The starting design was a 64-residue minibinder of two helices, modelled against an EF-hand domain-containing protein from mosquitoes (Culicidae), or possibly one domain of it.

Target sequence: MSAHSLTEEQGRQFRQMFEMFDKNGDGSISTSELGSVIRALGMNPSIAEIEQMIHEVDLDGSGSIELNEFLILMARKSREGSTQEELRDAFKIFDKDGDGFLTVDELSAVMKNFGERLTDDELADLLEEADIDGDGKINYEEFVIMLSK

Starting binder sequence: SPREEIRRRYRATINGIWIVLYLMVRLLDKYGDDDDTREIISFLRRRLRRYIERFRELRRELRQ

The two are predicted to dock like this:
């Protein structure tokens, strides 16, 4: 058994809580209700963190948050509290050959899988920003630092 | 300075790319290919594209 079951449990709790505030069942809640939902889940992000997350997902300024946007916000908040072990497991998803490093080729494959095609120079620049030792690769420690920002 | 602001936004945009990639990969690995997961992945793919567009804009500005 693994820590992954805790993540699945959190996902169910988030959906259940969202559905309780989704009064008309249309898949959205108001931005004014977001703070109440987060506090009801026992989380305590700063006001600035909530406002930034709302700003990132409420691009049209509608004042409503869809279930998908809510799940993304909650997954990000859960990641902020994630253990080193969970982050190491996530790194293994990117690091397909298991050598402890993420390369341009591996990042290219991930991007193509999600429908994005970047040049090798662009991919190298993404890696360079996280690449503390300048070797053109990202190790576990650099990955954790980047995601913890 | 204005250039320091551009570089700060560039780093933030790159971090956003990594966060979205992490979320998409984690969701597919943990929850599989059910309808809710596909809908979230579709939203995240659109967000990834926006971050990549922003990354390209800021990258050009920094290379001038």
């Amino acid at each position: 058994m693994s820590a992954h079951s805790l993540t699945e449990e959190q996902g169910r709790q988030f959906r259940q809580m969202f559905e309780m505030f989704d009064k008309n069942g249309d898949g959205s809640i108001s931005t004014s209700e977001l703070g109440s939902v987060i506090r009801a889940l026992g989380m305590n992000p700063s006001i600035a963190e909530i406002e930034q997350m709302i700003h990132e997902v409420d691009l049209d300024g509608s004042g409503s948050i869809e279930l998908n946007e809510f799940l993304i916000l909650m997954a990000r908040k859960s990641r902020e509290g994630s253990t080193q072990e969970e982050l190491r497991d996530a790194f293994k998803i990117f690091d397909k050959d298991g050598d402890g490093f993420l390369t341009v080729d591996e990042l290219s494959a991930v991007m193509k899988n999600f429908g994005e095609r970047l040049t090798d120079d662009e991919l190298a620049d993404l890696l360079e920003e996280a690449d503390i030792d300048g070797d053109g690769k990202i190790n576990y420690e650099e990955f954790v630092i980047m995601l913890s920002k | 300075s204005p250039r320091e602001e551009i570089r700060r936004r560039y780093r933030a945009t790159i971090n956003g790319i990594w966060i979205v990639l992490y979320l998409m990969v984690r969701l597919l690995d943990k929850y599989g290919d059910d309808d809710d997961t596909r809908e979230i992945i579709s939203f995240l793919r659109r967000r990834l594209r926006r971050y990549i567009e922003r990354f390209r804009e800021l990258r050009r500005e920094l290379r001038q």

The binder's first helix set Trp18 among target Leu102, Leu107, Leu127, Ile138 and Met146, and laid Leu21, Met24, Val25 and Leu28 against target Phe114. Its second helix presented arginines to target Glu116, Glu122 and Asp125. All structures and binding effects described here were computed, not measured in a laboratory. Each candidate was built on the reference, the best design to that point, and compared with it.

When tyrosine 22 to asparagine and valine 25 to phenylalanine were introduced, predicted affinity fell. The smaller Asn22 kept target Leu147 but lost Arg79 and Ala90, while Phe25 exchanged target Ile93 for Val110 as the binder shifted. Either lost packing or added bulk could have been responsible.

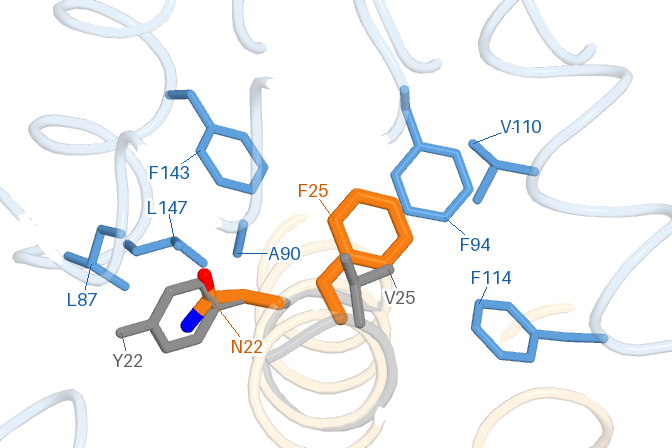
Valine 25 to phenylalanine and tyrosine 22 to asparagine near target Phe94, Phe114 and Leu147, with old side chains gray, new ones orange and target residues blue. The close-ups each come from a single predicted structure, whose polar contacts are dashed; a bond that most other predictions lack is treated as absent in the text.

The candidate with arginine 45 to tryptophan and leucine 48 to methionine was predicted to bind about as tightly as the reference. Trp45 retained target Phe114 and added hydrogen bonds to its backbone and to Glu116. Met48 lost its hold on that glutamate, so gains and losses may have cancelled.

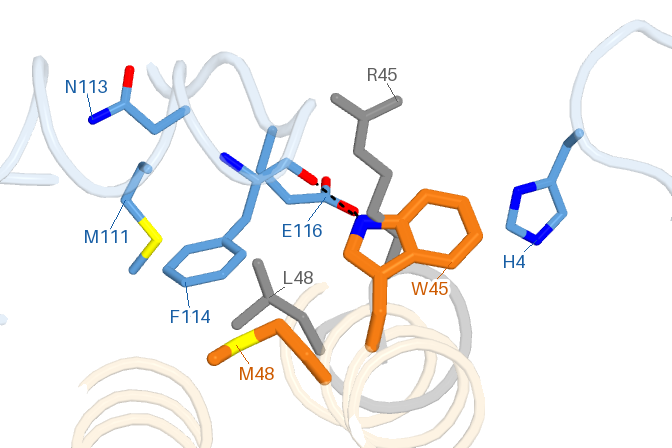
Arginine 45 to tryptophan and leucine 48 to methionine near target Phe114 and Glu116.

Following arginine 49 to methionine and arginine 50 to proline, the binder was expected to hold the target about as well as before. Position 49 gave up its salt bridge to target Glu116, suggesting that the bridge was dispensable. Position 50 made no lasting contact in either form.

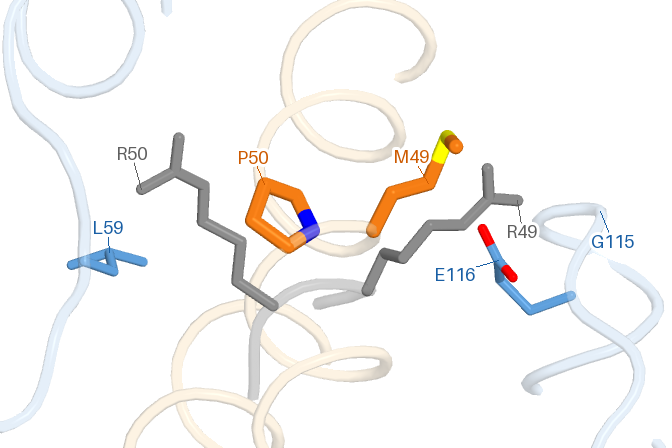
Arginine 49 to methionine and arginine 50 to proline near target Gly115 and Glu116.

For arginine 47 to lysine with isoleucine 52 to tryptophan, the prediction was much weaker binding. The candidate could not be placed with confidence. Arg47 had lacked a stable partner, whereas Ile52 had fitted against target Glu116 and Leu118, where a large indole ring plausibly had too little room.

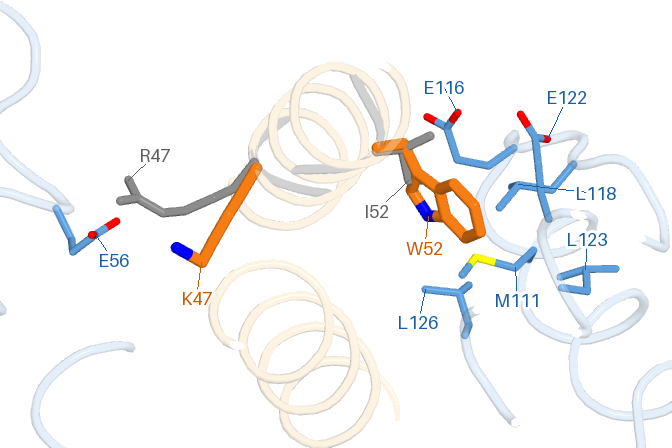
Isoleucine 52 to tryptophan and arginine 47 to lysine, overlaid on the earlier pose near target Glu116 and Leu118.

When tryptophan 18 to serine and arginine 47 to leucine were made, predicted affinity dropped sharply. Again no reliable arrangement emerged. A small, polar serine would leave Trp18's hydrophobic pocket unfilled, the likeliest explanation, although the replacement at 47 could not be excluded.

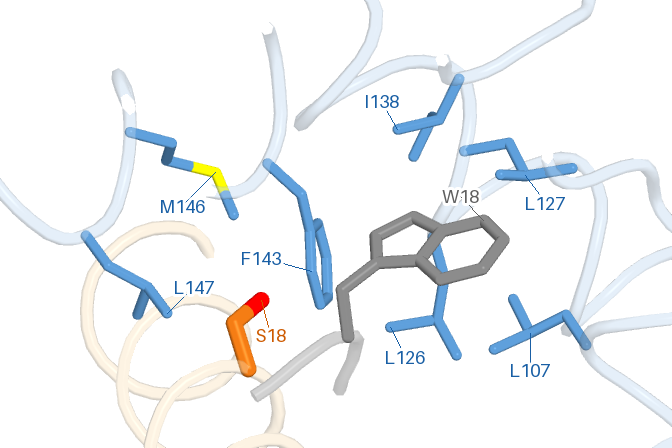
Tryptophan 18 to serine among target Leu107, Leu127, Ile138 and Met146.

A candidate carrying tyrosine 22 to leucine and phenylalanine 55 to tyrosine looked likely, in the model, to match the reference's affinity. Leu22 settled against target Leu87, Ala90, Phe91 and Phe94, perhaps preserving nonpolar packing that asparagine could not. Tyr55 lost target Asp125 but hydrogen-bonded to the Glu122 backbone.

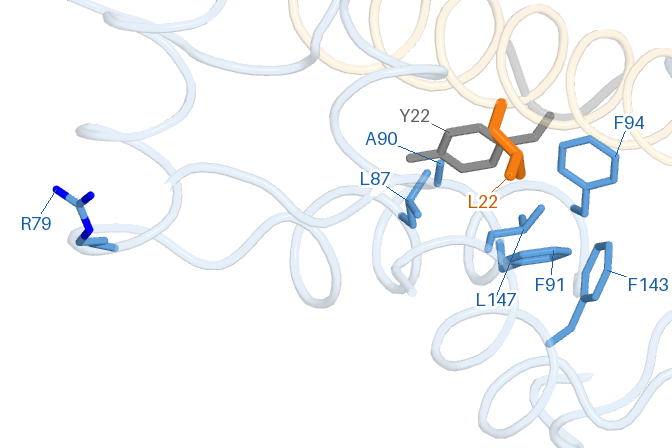
Tyrosine 22 to leucine near target Leu87, Ala90, Phe91 and Phe94.

After tyrosine 31 to lysine and leucine 44 to phenylalanine, expected binding was essentially unchanged. Position 31 let go of target Thr7, and position 44 moved from target Ile72 to Leu71, trading one aliphatic partner for another.

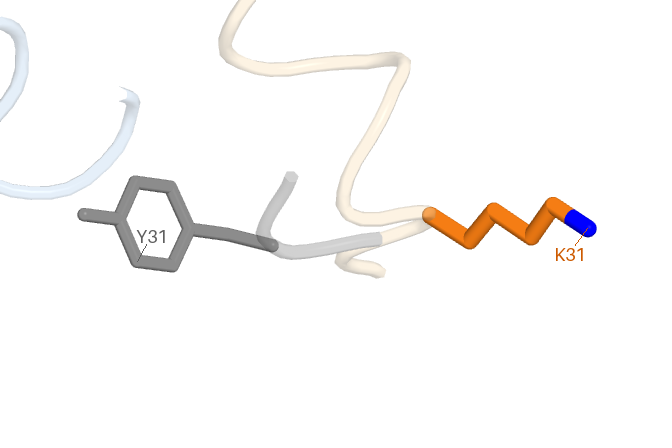
Tyrosine 31 to lysine, with the old binder overlaid on the new pose.

Leucine 23 to arginine with arginine 45 to serine had little predicted effect on binding. Position 23 left target Ile72 and Ala75 for Leu41, and the short Ser45 only grazed Phe114 and Glu116. Neither original side chain appeared essential.

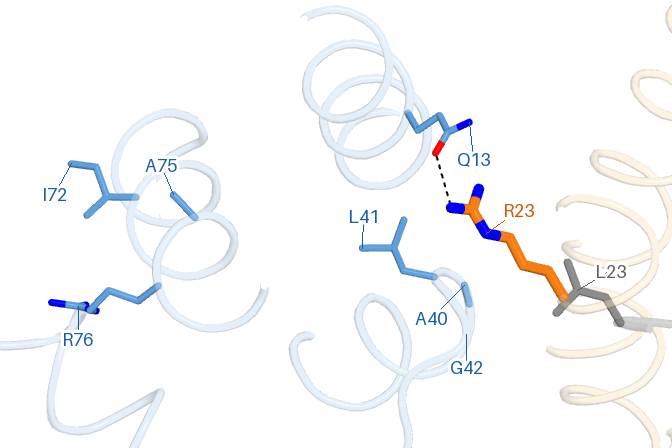
Leucine 23 to arginine near target Leu41, Ile72 and Ala75.

With aspartate 29 to asparagine and tyrosine 31 to serine in place, predicted affinity held. Asn29, similar in shape but uncharged, still rested on target Ile93. Ser31 lost target Thr7, a contact that again seemed to matter little.

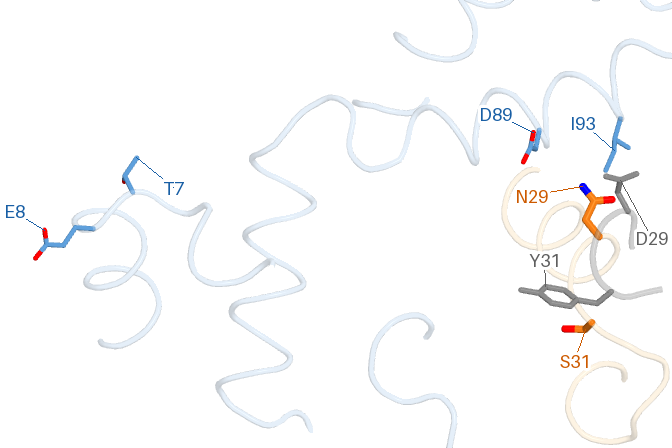
Tyrosine 31 to serine and aspartate 29 to asparagine near target Thr7, Asp89 and Ile93.

The candidate with aspartate 36 to valine and glutamate 39 to methionine was predicted to bind more tightly, and became the reference. Asp36's salt bridge to target Arg15 disappeared, and neither new residue found a steady partner. The binder shifted, however: Trp18 gained target Phe143 and a hydrogen bond to the Leu126 backbone, and Leu27 reached target Ala40. Removing two negative charges may have suited this acidic target, but the contacts alone did not explain the gain.

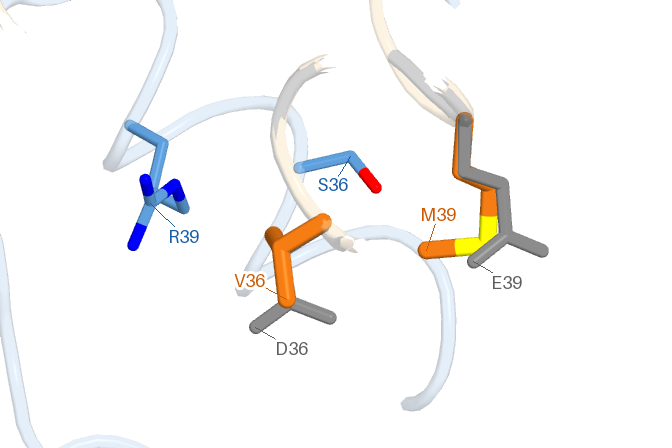
Aspartate 36 to valine and glutamate 39 to methionine near target Ser36 and Arg39.

Following leucine 44 to phenylalanine and arginine 49 to threonine, the binder was expected to bind less tightly. Position 44 now had no regular partner in either form, and Thr49 reduced the salt bridge with target Glu116 to a hydrogen bond. Because that bridge had been expendable earlier, losses elsewhere may have mattered more: binder Asn15 left target Lys149, and binder Phe43 left target Met20.

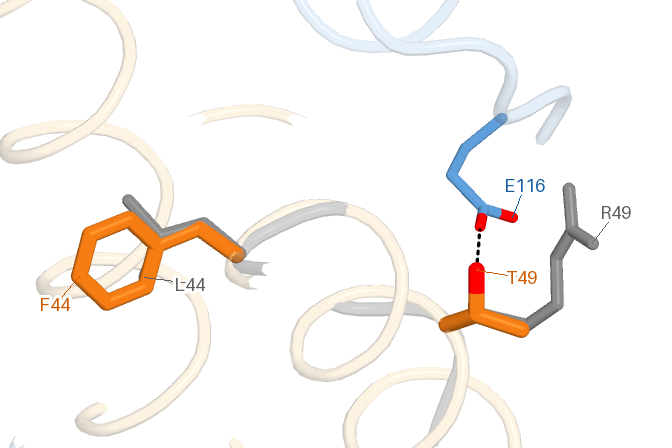
Arginine 49 to threonine and leucine 44 to phenylalanine near target Glu116.

For leucine 23 to isoleucine with arginine 26 to methionine, the predicted result was reduced binding. Leu23 had only brushed target Ala40, Ile23 lay on Ala75, and position 26 stayed unengaged. Binder Asn15 and Ile52 lost target Lys149 and Met111, respectively, hinting at an indirect effect.

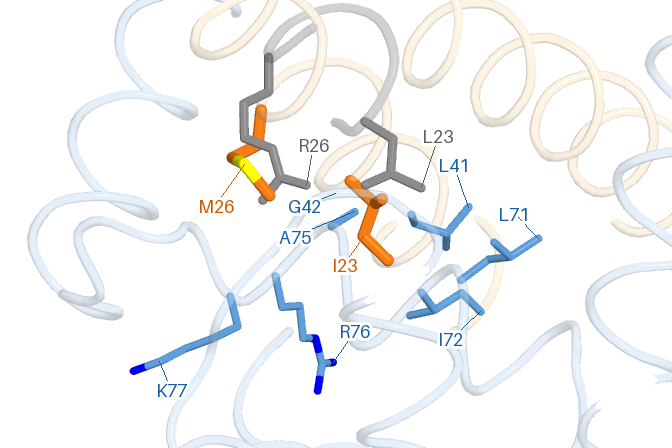
Leucine 23 to isoleucine and arginine 26 to methionine near target Gly42 and Ala75.

When leucine 27 to valine and leucine 28 to isoleucine were introduced, modelled affinity declined. Ile28 kept target Phe114, but the shorter Val27 lost Arg39 and Ala40. Binder Tyr31 and Phe43 also left target Arg39 and Met20, suggesting a looser fit against the target's N-terminal region.

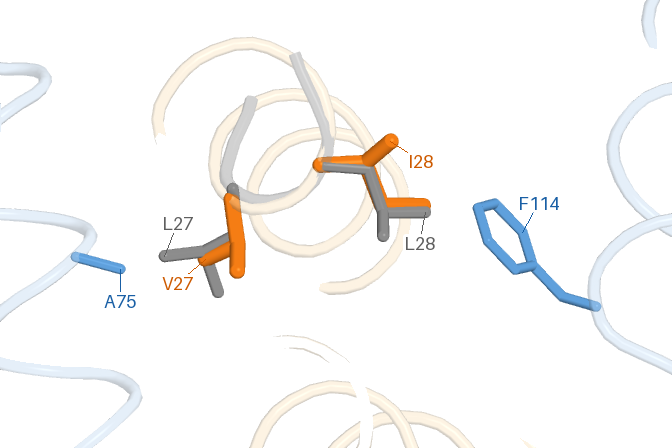
Leucine 27 to valine and leucine 28 to isoleucine near target Ala75 and Phe114.

The candidate bearing glycine 16 to valine and arginine 47 to phenylalanine was predicted to bind more weakly than the reference. Val16, like the glycine, had no consistent partner, while Phe47 found target Phe14 and Leu71. The accompanying shift pulled binder Leu27 off target Ala40 and Tyr31 off Arg39, possibly outweighing the new packing.

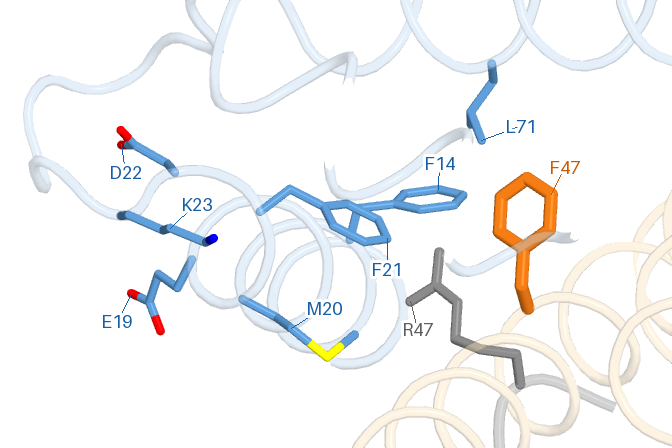
Arginine 47 to phenylalanine near target Phe14, Met20 and Leu71.

Following asparagine 15 to proline and isoleucine 19 to arginine, the binder was expected to bind more tightly, and this candidate became the reference. Pro15 kept target Met146 and Lys149 but gave up a backbone hydrogen bond to the latter. Whereas Ile19 had scarcely reached target Leu147, the long Arg19 packed against it, bonded to the Lys149 backbone and formed a salt bridge with Glu9. Binder Arg26 also paired with target Glu86. These charge pairs offered a plausible explanation, though neither replacement was tested alone.

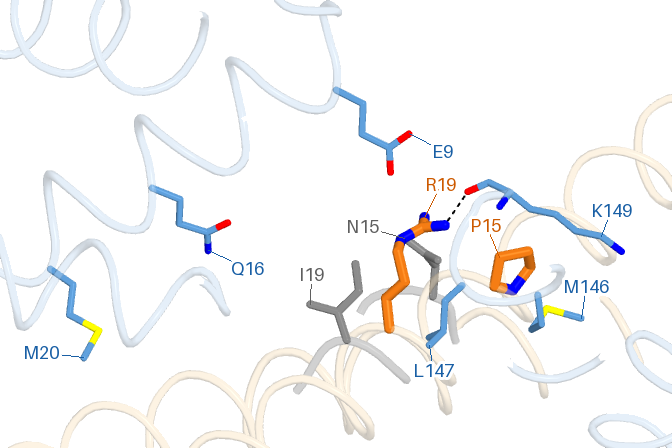
Asparagine 15 to proline and isoleucine 19 to arginine near target Glu9, Met146, Leu147 and Lys149.

Arginine 45 to methionine with phenylalanine 55 to tryptophan left predicted binding about level. Met45 stayed on target Phe114 without the arginine's backbone hydrogen bond. Trp55 kept target Glu122 and Leu126, so this site apparently had room for a larger ring.

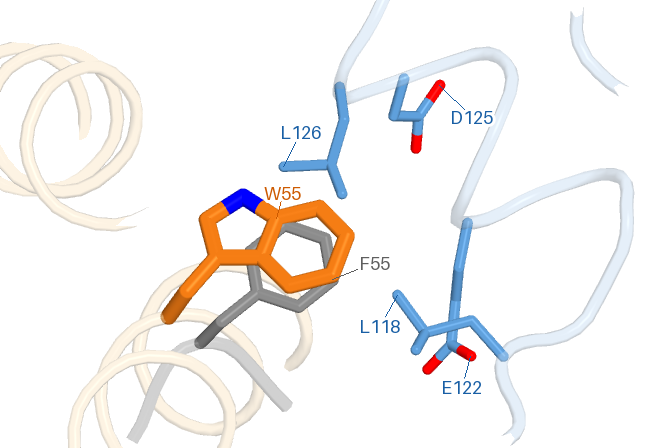
Phenylalanine 55 to tryptophan near target Glu122 and Leu126.

When arginine 11 to valine and arginine 49 to phenylalanine were made, computed affinity held. Val11 still lay against target Glu129, and Phe49 replaced the salt bridge to Glu116 with packing, again suggesting that position 49 needed no charge.

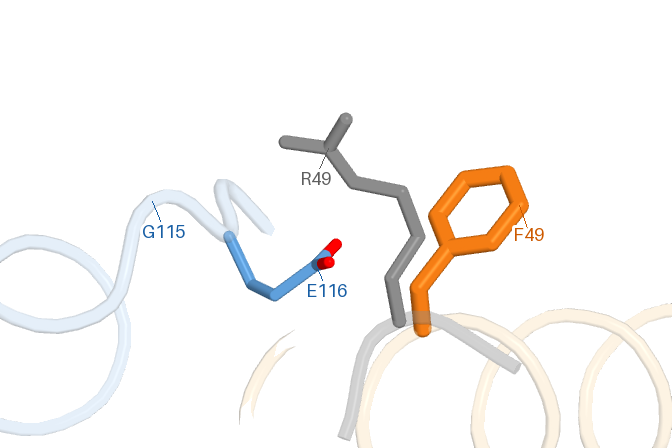
Arginine 49 to phenylalanine near target Gly115 and Glu116.

The best design therefore carried asparagine 15 to proline, isoleucine 19 to arginine, aspartate 36 to valine and glutamate 39 to methionine. It was predicted to bind far better than the starting design, with a confidently modelled interface in which Met39 now packed against target Met20 and Phe21.

Final binder sequence: SPREEIRRRYRATIPGIWRVLYLMVRLLDKYGDDDVTRMIISFLRRRLRRYIERFRELRRELRQ

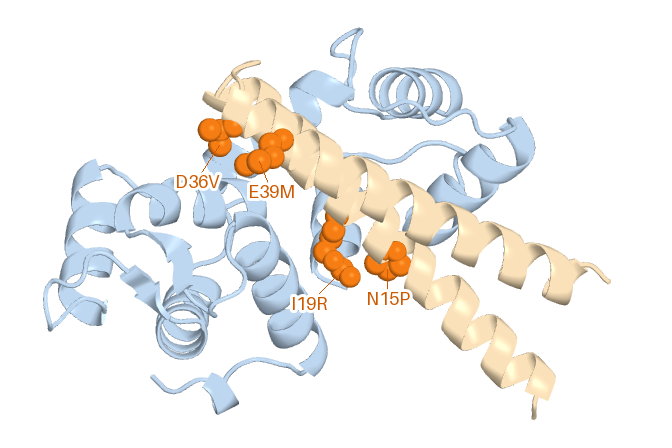
The final complex, with the target pale blue, the binder pale orange and the changed side chains as orange spheres.

The predictions favored a hydrophobic core: a large aromatic at binder position 18, aliphatic residues at 21, 24, 25 and 28 around target Phe114, tyrosine or leucine at 22, and a compact isoleucine at 52. The better designs also engaged the target's N-terminal region, with Leu27 on target Ala40 and Phe43 on target Met20, and had uncharged residues at 36 and 39. Around this core the final design placed Arg19 and Arg26 against target Glu9 and Glu86, and retained Arg56, Arg59 and Arg63 against target Glu122 and Asp125. Positions 11, 45 and 49 accepted uncharged side chains in some pairings, and 55 accepted each aromatic tried. Since all replacements came in pairs, the cautions remain inferences, but the predictions argued against small polar residues at 18 or 22, bulky rings at 25 or 52, and changes that draw Leu27 or Phe43 away from the target.